# Refining a helical minibinder against a bacterial protein

The target is a probable Fe(2+)-trafficking protein from Koribacter versatilis, and the binder is a 69-residue minibinder.

Target sequence: MAHMVKCVKLGREAEGLEEPPFDSELGQKIYNNVSAEAWRGWTEHQKMLLNEYRLQPWKKEHQEFLVQQMEAYFFGEGSEAPKEFVPPSH

Starting design: PSPRRRRRRSRILTRLARTIFALRALIKALEKEGGPSRRERRRLRRAEAILEAAIKALLRALDAIDAMD

Folding the sequences together gives this model.
């Protein structure tokens, strides 16, 4: 079943996920507002965070950090980091 | 890396993200006072161990894919 969303991360309409990634209010918010492309970008970003911070994602405190980072990545609210770092290469 | 390898890596990454969140929800359920019964807590603790093992297995699978030349 094709599902199109106005992707908040990309700023345009794009193909969404086939199903919510989680059974929760946040999962539904992502399903309604985040494209499959943007979601895949987050999953790469999550792996980078696991590596950079040496996280053990089975630990509660590390899971809470990841949730906060995911919310900032897609929705920007509550993030401490600058909205966007502009690298020299593209 | 081949397109098929990139797609498999992406599916594993997605499963990892979903599994971490599922484990978080389970841990929160175990922490609720007056929530699960003793029998339910035992079942949830078994599920917790399974999800932790799944996360570790997914991380190993990613490492194996990334180690391919």
């Amino acid at each position: 079943m094709a599902h199109m969303v106005k992707c908040v991360k990309l700023g345009r309409e794009a193909e969404g996920l086939e199903e919510p990634p989680f059974d929760s209010e946040l999962g539904q918010k992502i399903y309604n507002n985040v494209s499959a492309e943007a979601w895949r970008g987050w999953t790469e970003h999550q792996k980078m965070l696991l590596n950079e911070y040496r996280l053990q994602p089975w630990k509660k405190e590390h899971q809470e950090f990841l949730v906060q980072q995911m919310e900032a990545y897609f929705f920007g609210e509550g993030s401490e980091a600058p909205k966007e770092f502009v690298p020299p290469s593209h | 890396p081949s397109p098929r390898r990139r797609r498999r890596r992406s599916r594993i990454l997605t499963r990892l993200a979903r599994t971490i969140f599922a484990l978080r929800a389970l841990i929160k359920a175990l922490e609720k006072e007056g929530g699960p019964s003793r029998r339910e807590r035992r079942r949830l603790r078994r599920a917790e161990a399974i999800l932790e093992a799944a996360i570790k297995a997914l991380l190993r699978a990613l490492d194996a894919i990334d180690a391919m030349d």

The binder meets the target with two helices. Helix 1 runs from target Trp39 and Glu44 to target Lys60, laying Ile20 and Phe21 on hydrophobic side chains along the way. Helix 2 rests on target Pro57 and Trp58, in a loop, and reaches target Lys47.

Every structure and binding outcome here comes from prediction, not measurement. Each mutant is compared with the parent sequence, meaning the best design so far. Residues belong to the binder unless marked as the target's.

## 1. p.Thr14Asp and p.Phe21Met

Both changes fall in helix 1, where Thr14 grazes target Trp39 and Thr43, and Phe21 sits against target Phe22, Val67 and Met70.

The predicted effect is strongly negative, and the starting design remains the parent. The mutant cannot be placed reliably on the target, so no contacts explain the result or single out either change.

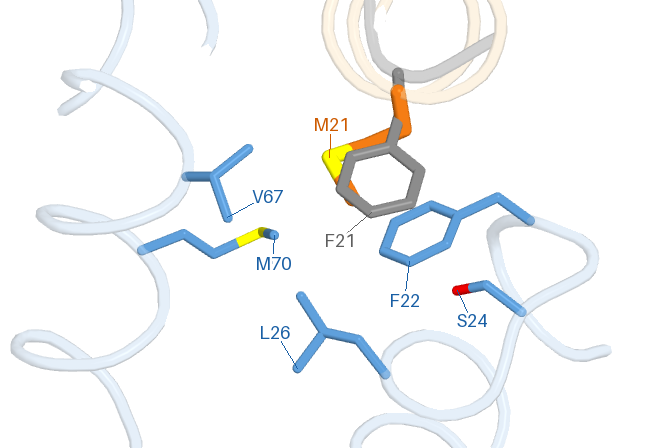
The p.Phe21Met change, with the old side chain gray, the new one orange, and target Phe22, Ser24, Leu26, Val67 and Met70 blue. Here and below, any dashes link polar atoms that lie close in one sampled model; only those that persist from model to model count as bonds in the text.

## 2. p.Thr14Asp and p.Ile27His

The same replacement of Thr14 now accompanies a change at Ile27, which only brushes target Trp58, Lys60 and Gln63.

This pair has a positive predicted effect and enters the parent sequence. Asp14 hydrogen-bonds to target Trp39, while His27 lies against target Lys60 and hydrogen-bonds to target Gln63. Turning marginal contacts into defined polar ones probably helps, though the two contributions cannot be separated.

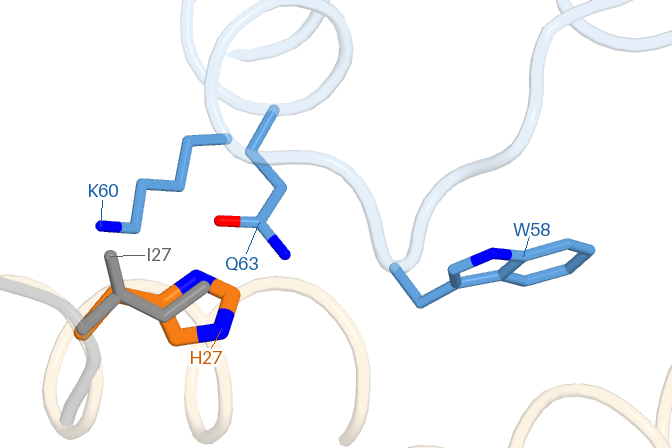
The p.Ile27His change beside target Trp58, Lys60 and Gln63.

## 3. p.His27Gln, p.Glu48Arg and p.Ala67Glu

His27 engages target Lys60 and Gln63, whereas Glu48 and Ala67, in helix 2, have no stable partner on the target.

The predicted effect is neutral, so the parent stands. Gln27 keeps the hydrogen bond to target Gln63 and adds one to the backbone of target Trp58, suggesting that an amide can stand in for histidine. Arg48 and Glu67 stay unengaged.

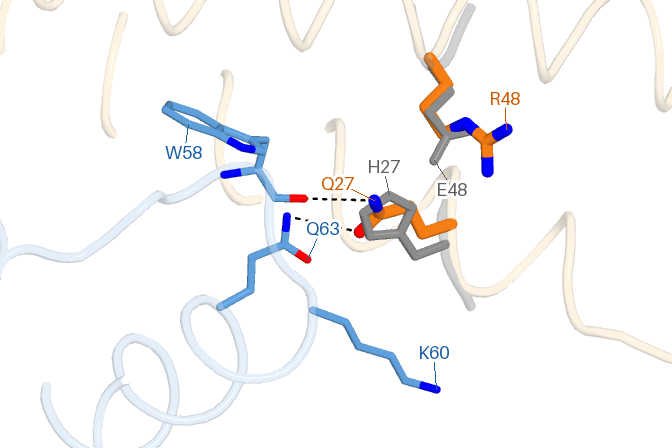
The p.His27Gln and p.Glu48Arg changes, with target Trp58, Lys60 and Gln63.

## 4. p.Arg9Glu and p.Leu13Gln

Early in helix 1, Arg9 forms a salt bridge with target Glu44, and Leu13 covers target Thr43, Glu44 and Lys47.

With a negative predicted effect, the mutant is set aside. Glu9 pairs with target Lys47, which is also Gln13's only packing partner, and Leu62 loses its contact with that lysine. The new salt bridge apparently fails to make up for the reduced packing.

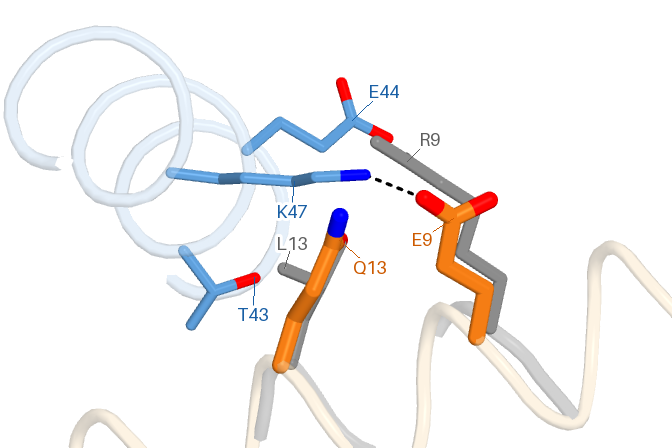
The p.Leu13Gln and p.Arg9Glu changes near target Thr43, Glu44 and Lys47.

## 5. p.Asp14Leu and p.Leu16Gln

Asp14 supplies the hydrogen bond to target Trp39, and Leu16 lightly touches target Gln46 and Leu50.

Here the predicted effect is strongly negative, and neither change is kept. No dependable bound arrangement emerges. A leucine side chain cannot hydrogen-bond, and glutamine makes position 16 polar, but either explanation is conjecture.

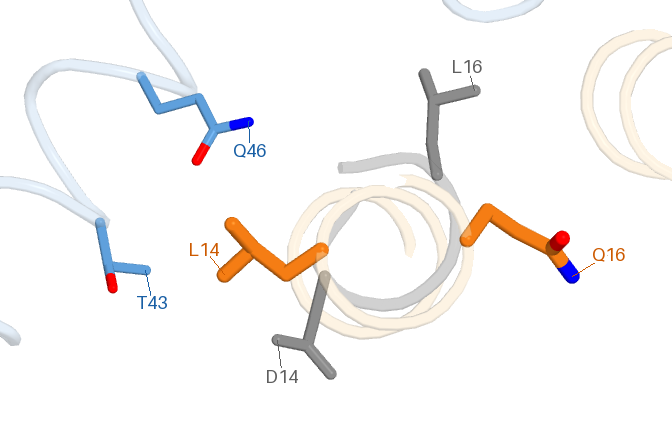
The p.Asp14Leu and p.Leu16Gln changes, with the old binder overlaid on the new pose, near target Thr43 and Gln46.

## 6. p.Leu13Tyr and p.Arg18Asn

Leu13 nestles among target Thr43, Glu44 and Lys47. Arg18 makes a salt bridge to target Glu19 and leans on target Pro21.

The parent stays, as the predicted effect is sharply negative. Tyr13 shifts its packing to target Lys47 and Leu50, and Asn18 hardly reaches the target. Arg9 loses its salt bridge, while Asp14 and Ala17 lose target Trp39. The bulky ring may be displacing this stretch of helix.

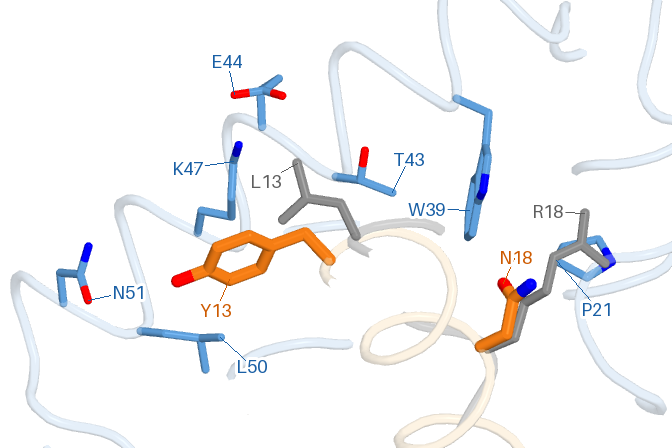
The p.Leu13Tyr and p.Arg18Asn changes among target residues including Pro21, Trp39, Lys47 and Leu50.

## 7. p.Phe21Met and p.Glu52Lys

In the parent sequence, Phe21 contacts target Phe22, Leu66, Val67 and Met70, and Glu52 lies against target Trp58.

The predicted effect is positive, and both changes are carried forward. Met21 retains target Phe22, Val67 and Met70, and Lys52 retains target Trp58. Flexible methionine may fit the patch more easily, or lysine may suit the aromatic ring. Asp14 and Met21 fared badly together in mutant 1, so their surroundings evidently matter.

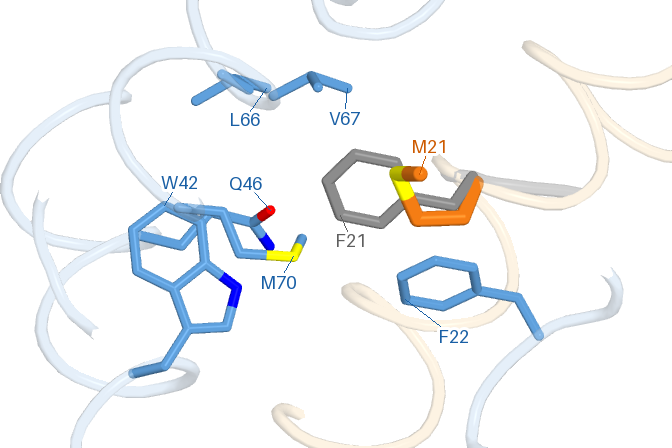
The p.Phe21Met change among target Phe22, Trp42, Gln46, Leu66, Val67 and Met70.

## 8. p.Met21Trp and p.Arg24Ser

Met21 occupies the hydrophobic patch. One turn along, Arg24 stretches over target Gln63 and Val67 and forms a salt bridge with target Glu64.

Together the changes have a negative predicted effect and are dropped. Trp21 keeps methionine's partners and adds target Leu26, but Ser24 touches only target Gln63. The loss plausibly comes from serine's short reach, although this pair alone cannot show that.

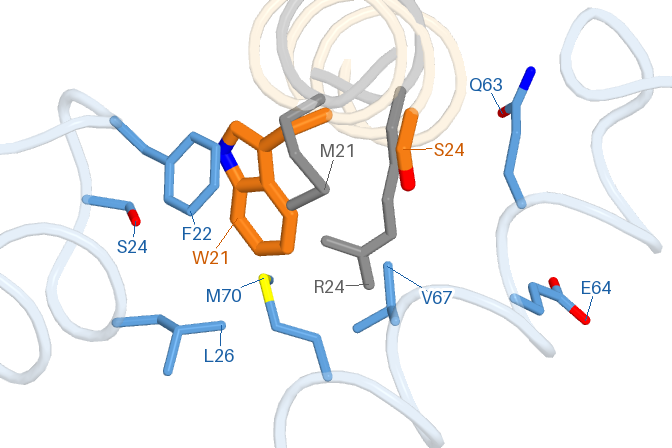
The p.Met21Trp and p.Arg24Ser changes, with target residues including Phe22, Leu26, Gln63, Glu64 and Val67.

## 9. p.Arg24Lys and p.Glu31Tyr

Both original residues form salt bridges, Arg24 with target Glu64 and Glu31 with target Lys60.

The predicted effect is negligible, leaving the parent in place. Both bridges disappear, and Tyr31 only skims target Lys60, but Lys24 still covers target Gln63 and Val67. Packing may therefore matter more than charge pairing at position 24.

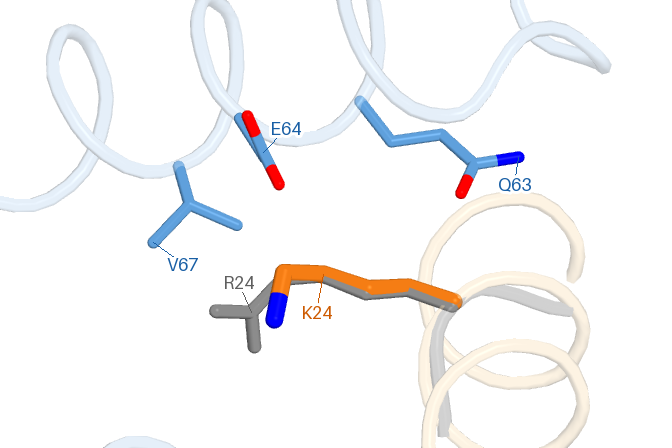
The p.Arg24Lys change beside target Gln63, Glu64 and Val67.

## 10. p.Met21Trp and p.His27Ile

Met21 meets target Phe22, Val67 and Met70, while His27 contacts target Lys60 and Gln63.

On balance the predicted effect is neutral, and the parent is retained. Trp21 again reaches target Leu26, and Ile27 gives up the hydrogen bond. A gain could be masking a loss, but the tolerance of tryptophan points toward Ser24 as the liability in mutant 8.

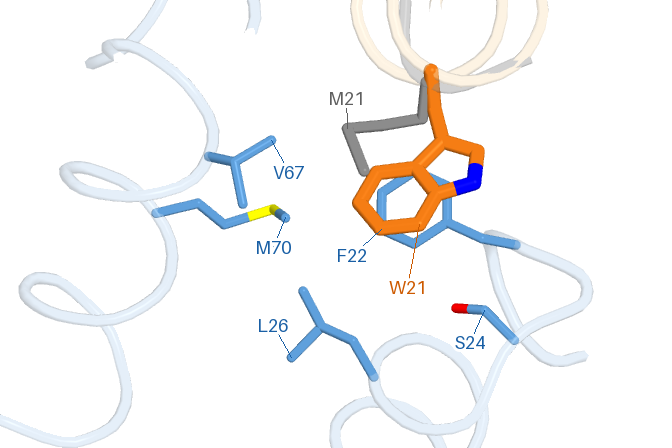
The p.Met21Trp change against target Phe22, Ser24, Leu26, Val67 and Met70.

## 11. p.Asp14Tyr, p.Arg18Ala and p.Leu59Met

Asp14 hydrogen-bonds to target Trp39, Arg18 engages target Glu19 and Pro21, and Leu59 rests on target Pro57.

There is essentially no predicted effect, so none is adopted. Tyr14 spreads across target Leu17, Trp39 and Arg40 and hydrogen-bonds to the backbone of target Ala36. Ala18 forfeits the salt bridge, while Met59 keeps leucine's contact. The broad tyrosine ring may compensate for the missing arginine.

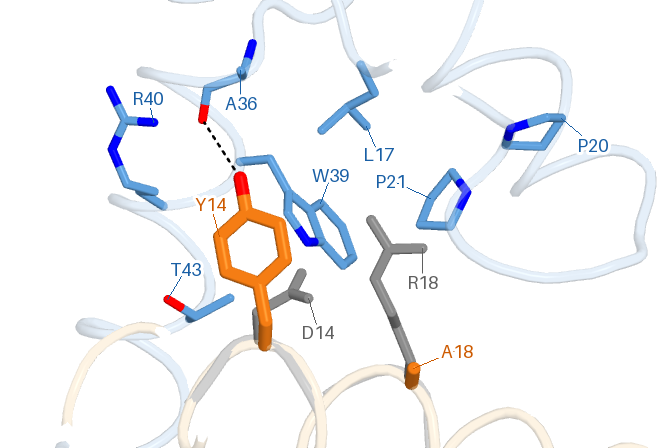
The p.Asp14Tyr and p.Arg18Ala changes, with target residues including Leu17, Pro21, Ala36, Trp39 and Arg40.

## 12. p.Arg24Val and p.Ile55Tyr

Arg24 spans target Gln63, Glu64 and Val67, and Ile55 in helix 2 sits against target Trp58.

The parent carries on after another neutral predicted effect. Tyr55 extends to target Leu50 and Pro57. Val24 loses the salt bridge but, unlike serine, holds both target Gln63 and Val67, which supports the idea that nonpolar contact counts here.

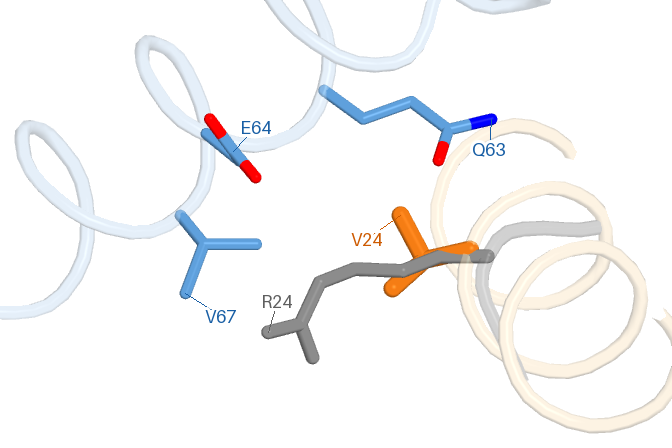
The p.Arg24Val change facing target Gln63, Glu64 and Val67.

## 13. p.Arg18Tyr and p.Lys52Glu

Arg18 pairs with target Glu19 and touches target Pro21, while Lys52 lies along target Trp58.

The predicted effect proves negative, and the mutant is discarded. Glu52 still touches target Trp58. Tyr18 loses the salt bridge and hydrogen-bonds to target Trp39, which Asp14 and Ala17 no longer engage. Competition for that tryptophan is a possible cause.

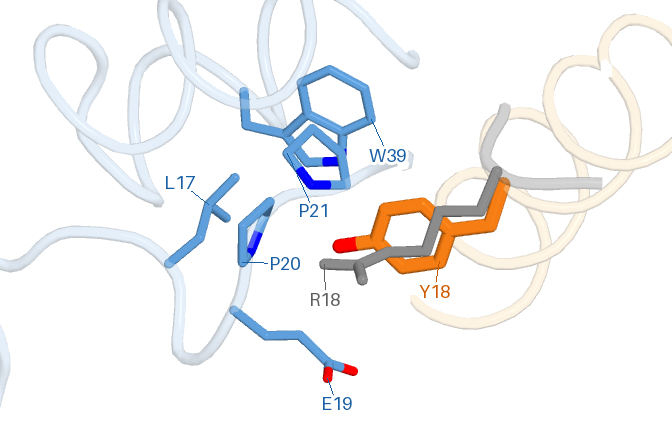
The p.Arg18Tyr change near target Leu17, Glu19, Pro20, Pro21 and Trp39.

## 14. p.Arg15Ala and p.Lys52Glu

Lys52, on target Trp58, again reverts to glutamate, this time alongside a change at Arg15, which makes no lasting target contact.

The predicted effect is neutral, and the parent is unchanged. Ala15 stays clear of the target and Glu52 keeps its packing. Charge at position 52 thus seems unimportant, which implicates Tyr18 in mutant 13 and suggests that Met21 drove the gain in mutant 7.

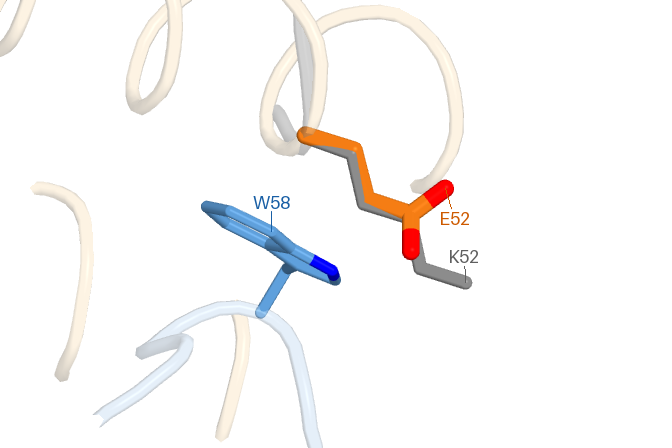
The p.Lys52Glu change against target Trp58.

## 15. p.Ser10Val, p.Leu23Ser and p.Leu26Val

Along helix 1, Ser10 just reaches target Arg40, Leu23 leans on target Trp58, and Leu26 has no consistent target partner.

A slightly positive predicted effect brings all three into the parent sequence. Val10 settles against target Arg40, both Ser23 and the Arg24 backbone hydrogen-bond to target Gln63, and Val26 remains out of contact. The small gain could reflect either the added packing or the hydrogen bonds.

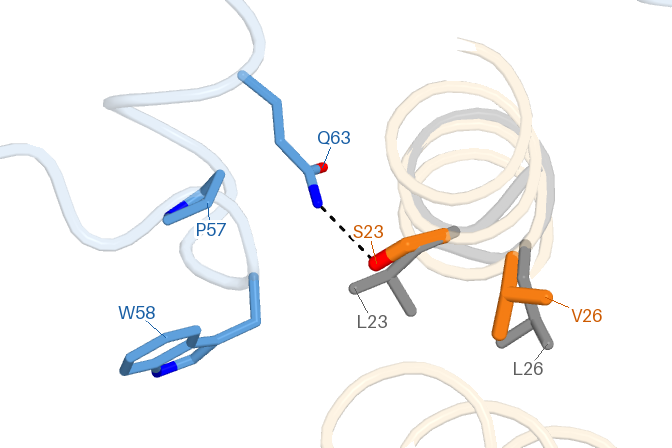
The p.Leu23Ser and p.Leu26Val changes, with target Pro57, Trp58 and Gln63.

## 16. p.Glu31Asn and p.Asp63Gln

Glu31 lies against target Lys60 in a salt bridge, and Asp63 makes glancing contact with target Lys47.

No appreciable predicted effect follows, and the parent holds. Asn31 scarcely meets target Lys60, and Gln63 of the binder has no stable partner. As in mutant 9, the bridge at this edge looks dispensable.

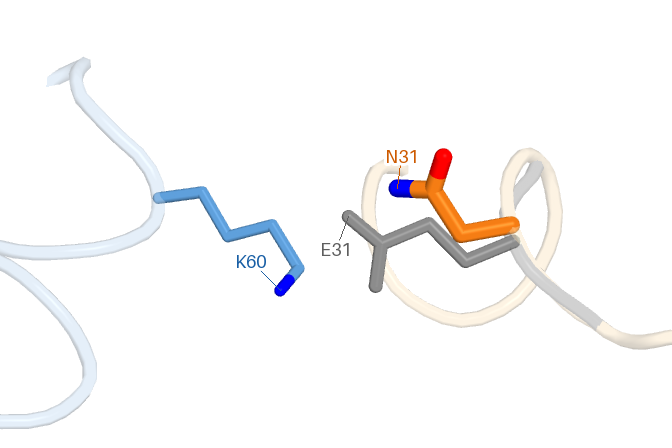
The p.Glu31Asn change beside target Lys60.

## 17. p.Arg9Gly and p.Glu31Asp

Toward opposite ends of helix 1, Arg9 pairs with target Glu44 and Glu31 with target Lys60.

The predicted effect is again neutral, so neither change is retained. Asp31 preserves its salt bridge, while Gly9 makes no contact. A new bridge between Asp66 and target Lys47 may offset that loss, or Arg9 may simply contribute little.

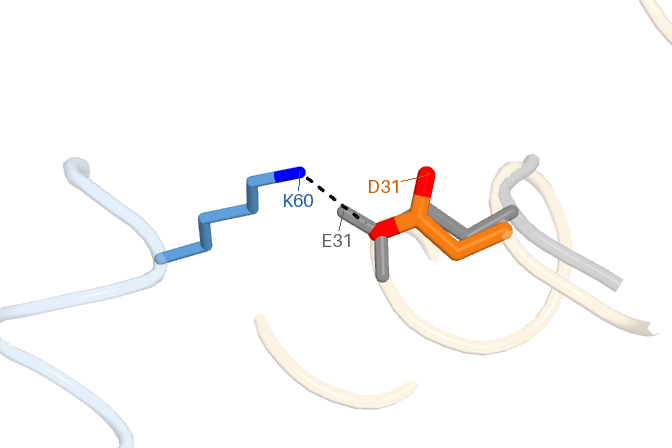
The p.Glu31Asp change next to target Lys60.

## 18. p.Ser23Leu and p.His27Ile

Ser23 and His27 both hydrogen-bond to target Gln63, and His27 also touches target Lys60. Each returns to its starting identity.

The predicted effect is strongly negative, and the parent stays. The binder adopts a different pose in which neither Leu23 nor Ile27 holds the target. The hydrogen bonds may anchor this parent, but the need appears to depend on context, since mutant 10 tolerates the same two residues.

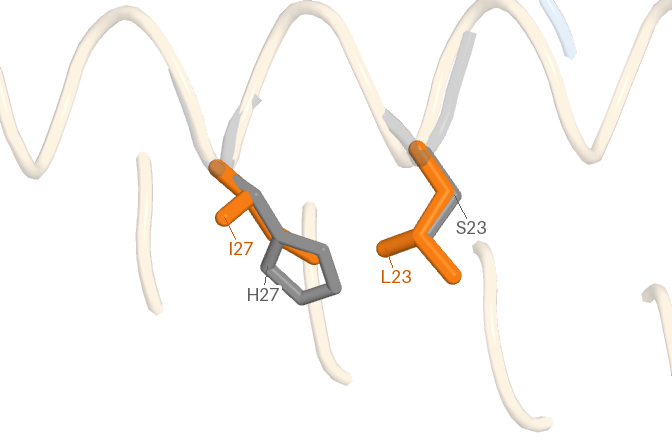
The p.His27Ile and p.Ser23Leu changes, with the old binder overlaid on the new pose and no target residue near enough to draw.

## What this target wants from a binder

The best design is mutant 15: PSPRRRRRRVRILDRLARTIMASRAVHKALEKEGGPSRRERRRLRRAEAILKAAIKALLRALDAIDAMD

It carries p.Ser10Val, p.Thr14Asp, p.Phe21Met, p.Leu23Ser, p.Leu26Val, p.Ile27His and p.Glu52Lys. Its predicted binding is far better than the starting design's, and its interface is modelled with confidence.

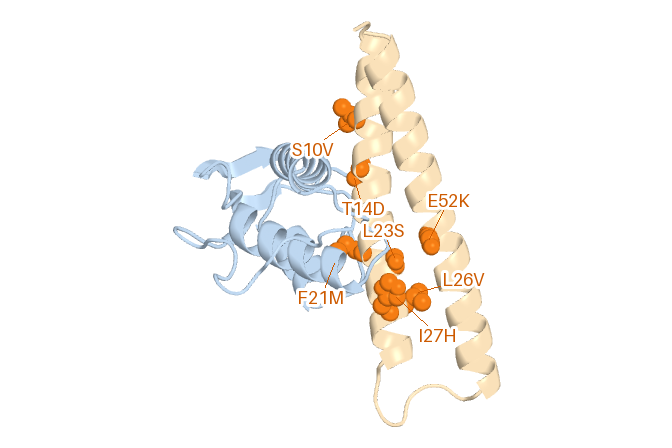
The final complex, with the target pale blue, the binder pale orange and side chains that differ from the start as orange spheres.

The predictions favor a nonpolar center, with Ile20 on target Pro57 and Leu66, and Met21 on target Phe22, Val67 and Met70. Position 24 appears to need enough hydrocarbon to reach target Val67, as arginine, lysine and valine do. Leu13 covers target Thr43, Glu44 and Lys47, while positions 52, 55, 56 and 59 supply aliphatic surface for target Pro57 and Trp58.

Around that center, they favor hydrogen-bonding side chains: Asp14 for target Trp39, and Ser23 with histidine or glutamine at 27 for target Gln63. The salt bridges from positions 9, 24 and 31 seem individually replaceable.

They disfavor mutants with glutamine or tyrosine at 13, asparagine or tyrosine at 18, serine at 24, or Leu14 with Gln16, as well as removing both polar side chains at 23 and 27 from the best design. Each preference is inferred from combined changes and may shift in another sequence.